A binder at this site on a DNA endonuclease has to satisfy the backbone hydrogen bonds of an exposed strand edge while also fitting a neighbouring surface that mixes aromatic, aliphatic and polar groups.

The target sequence is: MELGILHSIIGEVWKPIKDFPNYVVSNRGRVYSFAREEIYCGVIRMRHGRFLVPRLGKQGYLYVALCKEGHTSTKKIHRLVAEAFLDNPNNLECVNHKDECRTNNNVENLEWCTVAYNVTYGDAKKKAQKRFIETGWAKGVEQYDMNGNLIGVFSSISEASRNSASSMAGICSCCRGSRNSDNGFIWKYKKAS

The starting minibinder, of 63 residues, is: MSENAELYALLKKAFNDLPPGTSILFKGKEYRFDLEMVKKYKKMSEEEQEKFLNALIKKLQSQ

Computed backbone of the complex, before any changes:
């Protein structure tokens, strides 16, 4: 099996991990251990390069073990990604998962934050989402072609996005009138009035 | 170890190990390596590989 083609992610960028010269971390939340020569009991051995397999912790975070000078350090992947790819000029201490999925360590899903922000983040978002649903803004959406023909009906913007090339933001913009179309389709809220 | 020596070691590991079609970012500069470039690199002698990596470093640092 050819490693490169089967394991490639388009747009993946790698950075060295500080203080661990045999490892790199990617903007997709992957960690790679480079192939290297070792001397063991007077014999030169070649260690194969490999992707580290994340370990799931009890709090839902993903971990990897990094080795340096015979010592193993356990590291949280989301912190490795944020430290490598996200500036932290205010020296904030926590890294938040924007979608509340602690295994989604794509850099786009991560942000530096305070402890207070991190512990209250999901609660505030859940309250806003509940209010949004109760006001009917999570109503279904209709998809039209550019000729005005109805070609899809979905129970939510989330379902519509999963079943099309459009993002939730793109669909929402169309439904609210900020855009006429998204990816060649017209989107409207499904409303009786 | 000098910055050029560190970058050279990193690029050598990347060309040998990382999936092609990806990039390495070092001190704000991006070093992309596609499949054909990696295939050519792996067919080079060690001497040719050294010259290739040093030329790549020089070219990208002059930009």
């Amino acid at each position: 099996m050819e490693l490169g083609i089967l394991h490639s992610i388009i747009g993946e960028v790698w950075k060295p991990i500080k203080d661990f010269p045999n490892y790199v971390v990617s903007n997709r939340g992957r960690v790679y251990s480079f192939a290297r020569e070792e001397i063991y009991c007077g014999v030169i051995r070649m260690r194969h390069g490999r992707f580290l397999v994340p370990r799931l912790g009890k709090q839902g975070y993903l971990y990897v073990a990094l080795c340096k000078e015979g010592h193993t350090s356990t590291k949280k992947i989301h912190r490795l990604v944020a430290e490598a790819f996200l500036d932290n000029p205010n020296n904030l201490e926590c890294v938040n998962h924007k979608d509340e999925c602690r295994t989604n360590n794509n850099v786009e899903n991560l942000e530096w934050c305070t402890v207070a922000y991190n512990v209250t983040y999901g609660d505030a978002k859940k309250k806003a989402q509940k209010r949004f649903i109760e006001t009917g803004w999570a109503k279904g959406v209709e998809q039209y072609d550019m000729n005005g023909n109805l070609i899809g009906v979905f129970s939510s913007i989330s379902e519509a996005s999963r079943n099309s090339a459009s993002s939730m933001a793109g669909i929402c913009s169309c439904c609210r009138g900020s855009r006429n179309s998204d990816n060649g389709f017209i989107w409207k809220y499904k409303k009786a009035s | 170890m000098s910055e050029n020596a560190e970058l050279y070691a990193l690029l050598k590991k990347a060309f040998n190990d990382l999936p092609p079609g990806t990039s390495i970012l070092f001190k704000g500069k991006e070093y992309r390596f596609d499949l054909e470039m990696v295939k050519k690199y792996k067919k080079m002698s060690e001497e040719e590989q050294e010259k290739f990596l040093n030329a790549l470093i020089k070219k990208l640092q002059s930009q």

Binder Ser23 and Leu25 pair with the target backbone at Glu12 and Trp14. Binder Leu10, Lys13, Asp17 and Leu18 gather around target Phe34, and the binder's loop residues Pro19 and Pro20 meet the target near Ser8. Each design applies replacements to the best sequence so far, called the template. All structures and changes in binding are computed from models of the interface, and none is measured.

D17R, in the binder's first helix, makes predicted binding far weaker. Asp17 lies against target Tyr32, Phe34 and Ala35 and hydrogen-bonds to the Ala35 backbone, whereas the arginine variant cannot be placed reliably. A long, cationic hydrogen-bond donor is probably a poor substitute for a compact acceptor.

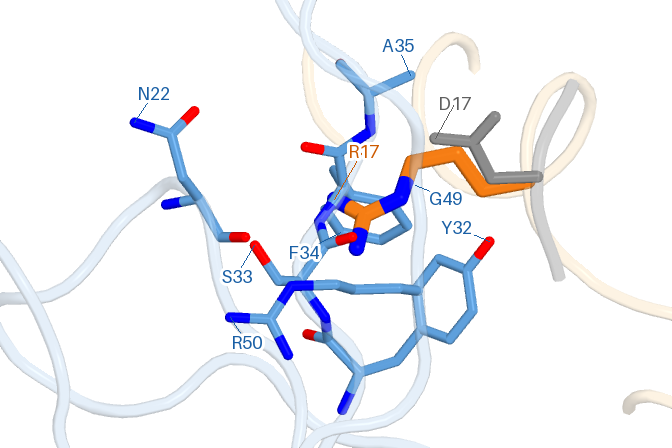
D17R is overlaid on the template pose near target Tyr32, Phe34 and Ala35, with the old side chain gray, the new one orange and target residues blue. Dashes in these pictures mark polar contacts in a single prediction; the text follows the consensus of the predictions, so the two can differ.

D17M is also far inferior by the score, and its binding mode is uncertain. Methionine could in principle pack against the aromatic rings that flank Asp17, so the result suggests that hydrophobic contact cannot replace the carboxylate's hydrogen bond.

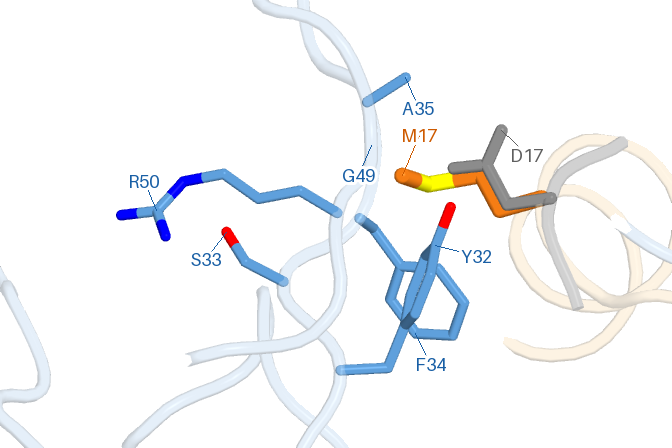
D17M is overlaid on the template pose beside target Tyr32, Phe34 and Ala35.

A14L is predicted to be very harmful. Binder Ala14 only grazes target Phe34, and enlarging it leaves no dependable model of the complex. The small methyl group may be what lets the helix sit close to the ring.

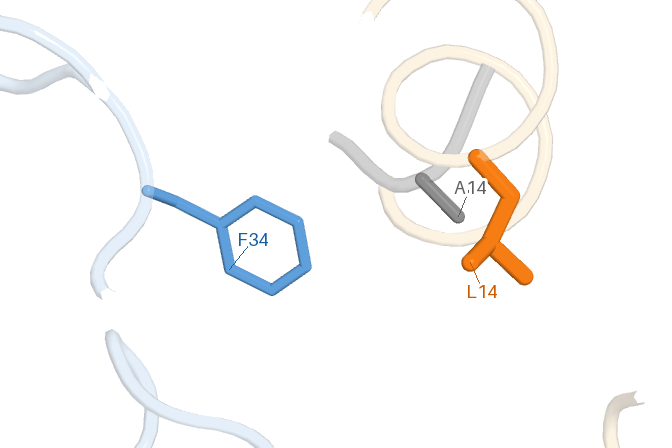
A14L is shown with target Phe34.

With A14Y, predicted binding is again far weaker. Tyrosine might have stacked on target Phe34, but no credible arrangement emerges. Both aliphatic and aromatic bulk fare badly, suggesting that the light contact of Ala14 does not signal spare room.

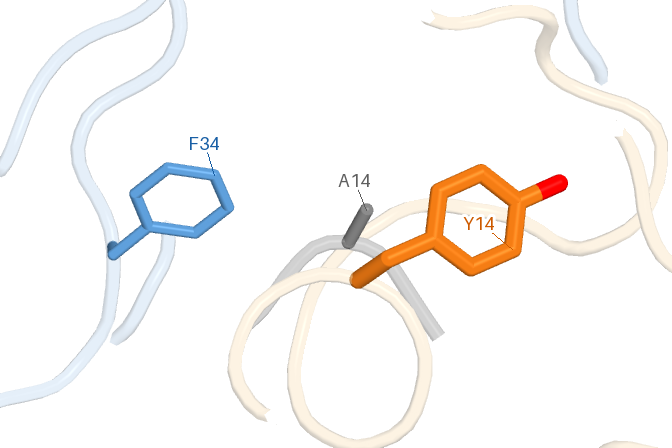
A14Y is shown beside target Phe34.

The design A14M/L25F/L35F is far inferior to the template by the score. In the template, Leu25 rests on target Val13 and Lys15, while Leu35 just reaches target Ile5; the new contacts are unresolved. Crowding at position 14 would fit the earlier results, although either phenylalanine could contribute.

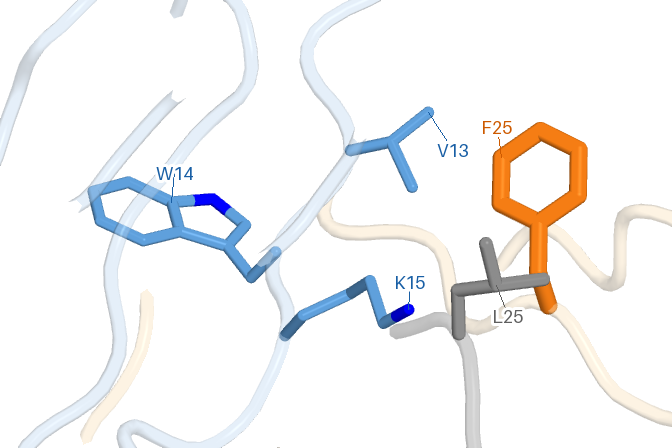
L25F is overlaid on the template pose near target Val13, Trp14 and Lys15.

K13N/A14D/E30M greatly weakens predicted binding. Binder Lys13 hydrogen-bonds to target Asn22 and the backbone of target Pro21, while binder Glu30 scarcely meets target Val13. Asparagine may be too short for those bonds, and Asp14 would put a charge beside target Phe34, but the variant has no reliable placement and the effects are not separated.

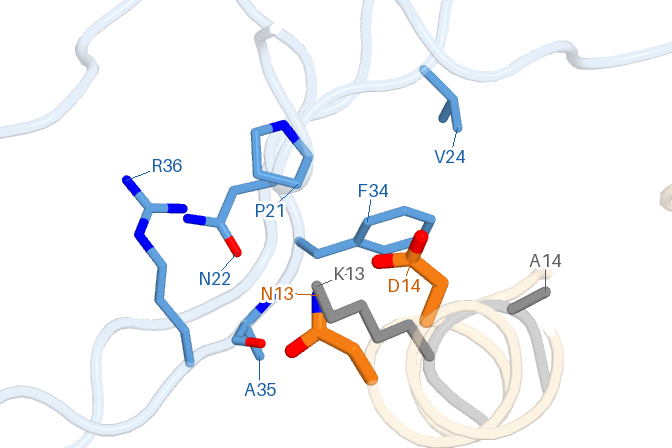
K13N/A14D is overlaid on the template pose near target Pro21, Asn22 and Phe34.

D17E/I24T/L25F is predicted to be strongly harmful. It keeps the acid at position 17, makes Ile24 more polar at the fringe of target Trp14, and enlarges the side chain facing target Val13 and Lys15. No trustworthy complex results. L25F has now appeared in two poor designs, though never alone.

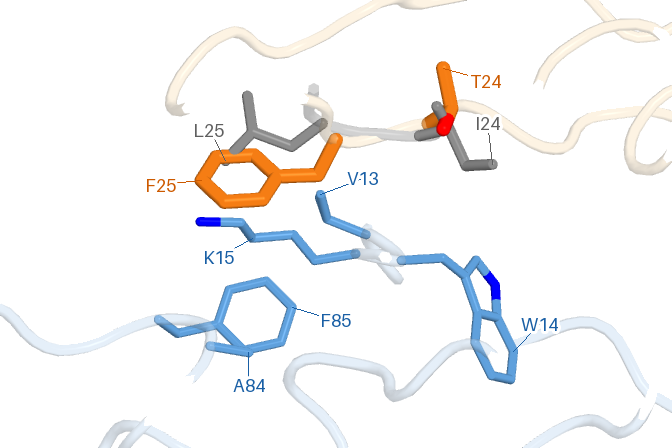
I24T/L25F is overlaid on the template pose beside target Val13, Trp14 and Lys15.

By the score, S23I is far inferior. Binder Ser23 pairs through its backbone with target Glu12 and Trp14 and touches target Val13, whereas the variant has no settled orientation. Isoleucine generally suits strands, so its bulk or the lost hydroxyl is the likelier problem.

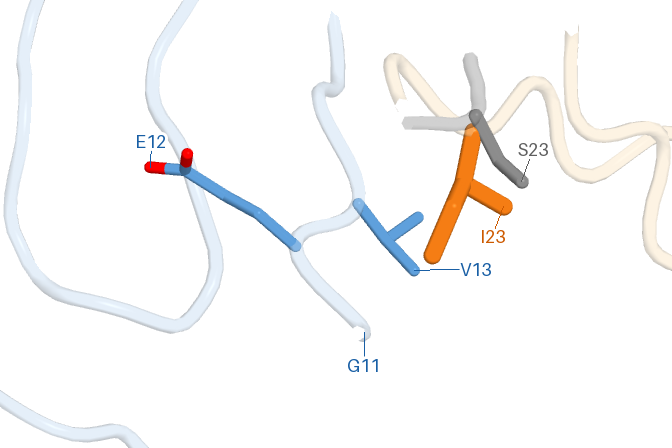
S23I is overlaid on the template pose near target Gly11, Glu12 and Val13.

Predicted binding is much weaker for D17I/L18I/P20N. The design removes the acid at position 17, reshapes the leucine lying against target Trp14, Tyr32 and Phe34, and replaces the proline whose backbone bonds to target Ser8. Its contacts cannot be assigned, and lost hydrogen bonding, altered packing and a looser loop are all plausible causes.

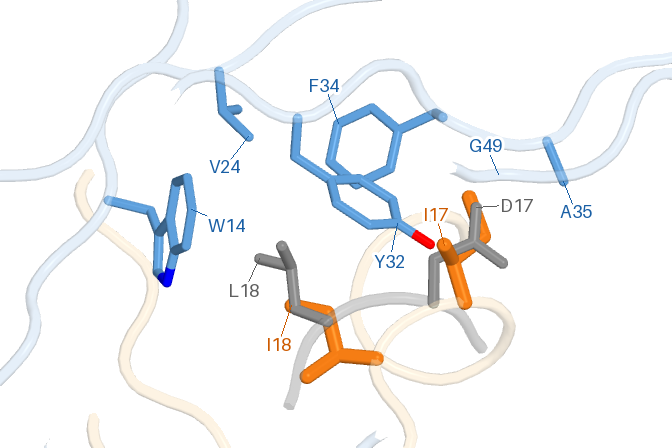
D17I/L18I is overlaid on the template pose near target Trp14, Tyr32, Phe34 and Ala35.

P19Y is predicted to be highly harmful. Binder Pro19 nestles among target Gly4, His7, Ser8 and Phe51, and the tyrosine variant finds no convincing fit. The compact ring probably suits this space while also restraining the loop.

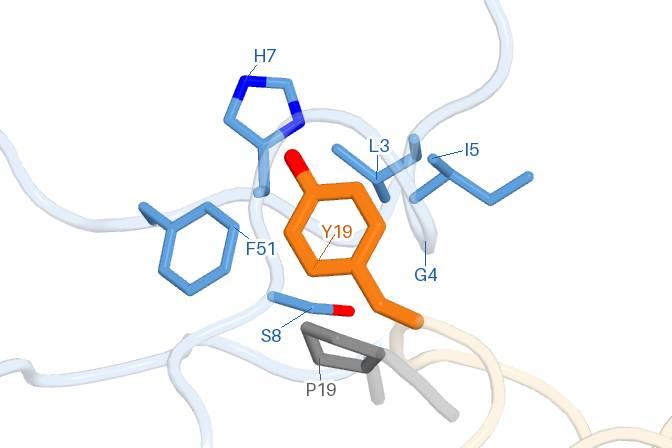
P19Y is overlaid on the template pose among target Gly4, His7, Ser8 and Phe51.

K13M/D17A/L18A gives far weaker predicted binding. It removes the hydrogen-bonding groups of binder Lys13 and Asp17 and most of the Leu18 side chain, leaving the bound geometry undetermined. All three residues border target Phe34, so several losses may add up.

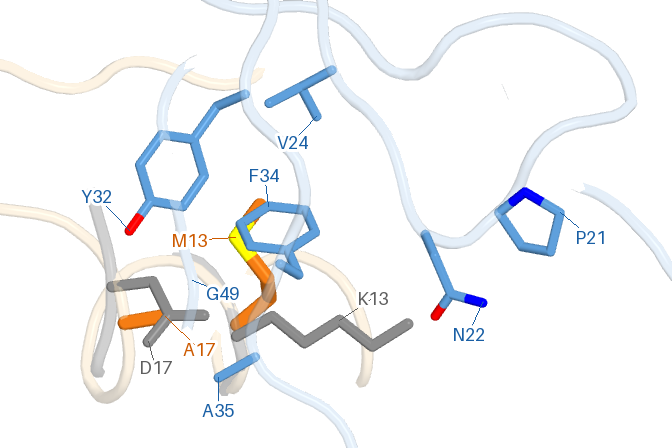
K13M/D17A is overlaid on the template pose near target Asn22, Tyr32, Phe34 and Ala35.

L10M/E30T/L35I is likewise far inferior by the score. Binder Leu10 contacts target Pro16 and Phe34, while Glu30 and Leu35 are peripheral. The variant cannot be positioned with confidence, and the old contacts do not explain so large a loss. The starting sequence remains the template.

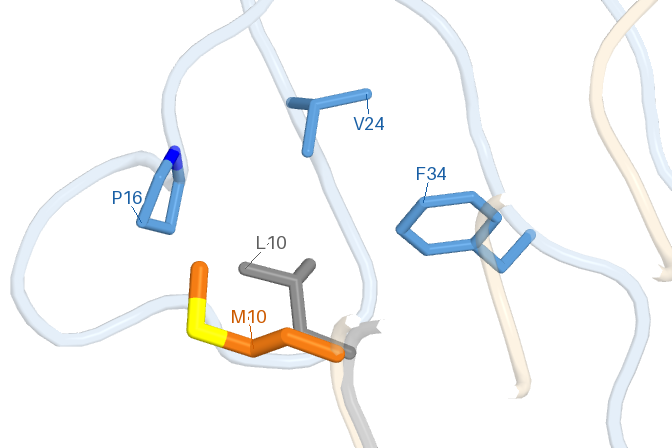
L10M is overlaid on the template pose beside target Pro16, Val24 and Phe34.

I24V makes predicted binding far stronger and is carried forward. Valine, like isoleucine, only brushes target Trp14. Elsewhere, binder Thr22 gains a hydrogen bond to that tryptophan, and binder Pro19 loses contact with target Ser8. The smaller side chain may let the strand settle differently, but its own contacts do not account for the gain.

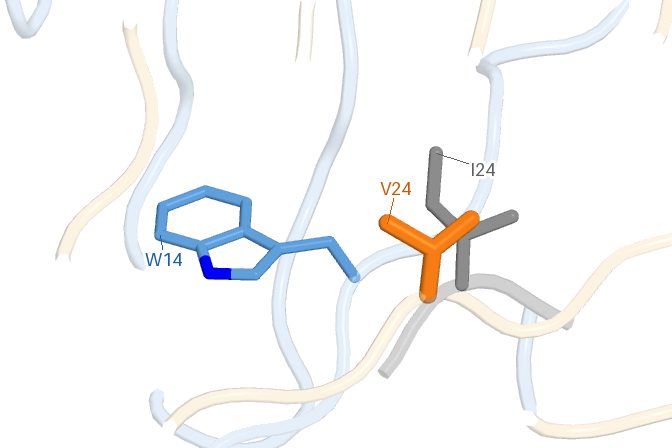
I24V is shown with target Trp14.

On this new template, K13R/D17E/L25I is superior by the score, and all three replacements are kept. Binder Arg13 retains the lysine's contacts with target Asn22 and Phe34, and adds packing against Asn22 and a bond to the target Pro21 backbone, which the I24V template lacks. Glu17 keeps the bond to the target Ala35 backbone, packs against that residue and gains a hydrogen bond to target Tyr32. Ile25 preserves strand pairing and restores packing on target Val13 and Lys15. Binder Pro19 regains target His7 and Ser8, while Thr22 loses its bond to target Trp14. Longer reach with unchanged charges may help, though no replacement is isolated. D17E is evidently tolerated here, so its earlier poor showing may reflect the accompanying replacements or the different template.

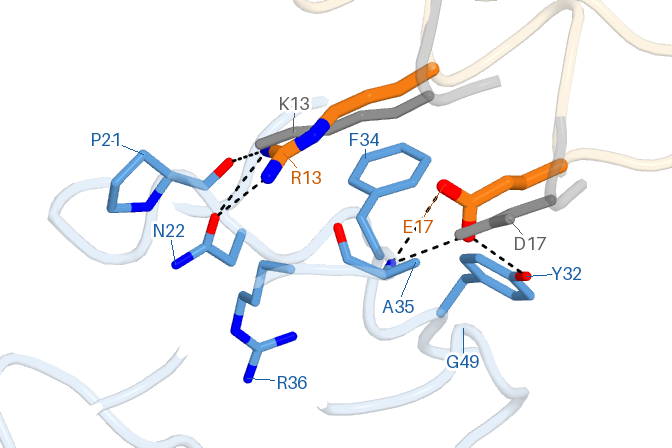
K13R/D17E is shown with target Pro21, Asn22, Tyr32, Phe34 and Ala35.

L10F/T22S/I57V is predicted to be helpful and is retained. Binder Phe10 keeps the leucine's contacts with target Pro16 and Phe34 and also reaches target Val24. Ser22 hydrogen-bonds to target Trp14, whereas Thr22 lay against target Glu12. Position 57 makes no persistent target contact with either side chain. Binder Phe26 now meets target Pro16, while Arg13 stops packing against target Asn22 and Leu18 against target Val24. Fuller coverage of the nonpolar patch and the new hydrogen bond could both contribute.

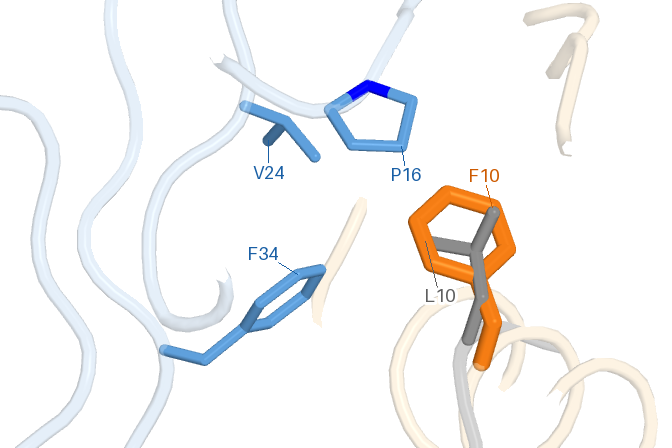
L10F is shown with target Pro16, Val24 and Phe34.

The best design overall carries L10F/K13R/D17E/T22S/I24V/L25I/I57V. Its interface is modelled with confidence, and its predicted binding is far stronger than that of the start.

Its sequence is: MSENAELYAFLKRAFNELPPGSSVIFKGKEYRFDLEMVKKYKKMSEEEQEKFLNALVKKLQSQ

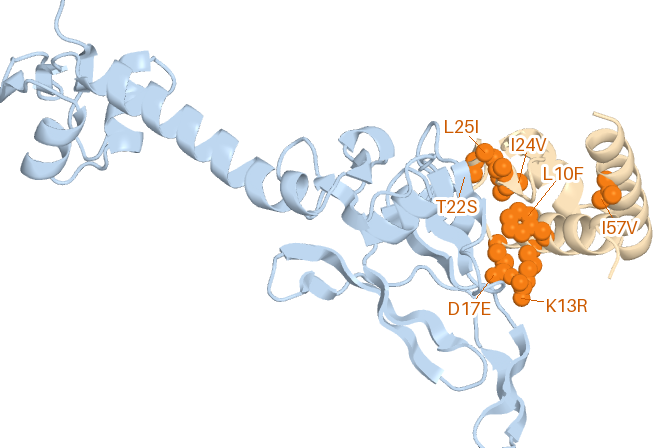
The final complex is shown with the target pale blue, the binder pale orange and side chains that differ from the start as orange spheres.

The predictions favor a binder that pairs with the target strand at Glu12 and Trp14 while surrounding target Phe34. On the binder's first helix, they favor a large hydrophobe at position 10, a long cationic donor at 13, alanine at 14 and an acid at 17, with Leu18, Pro19 and Pro20 retained in the following loop. Along the binder strand, they favor small hydroxyl residues at 22 and 23, valine at 24 and a branched aliphatic residue at 25. Among the gains, only I24V is tested alone. The clearest things to avoid are bulk at 14 or 23, loss of the acid at 17 and a large aromatic in place of Pro19; phenylalanine at 25 is suspect only from combined replacements.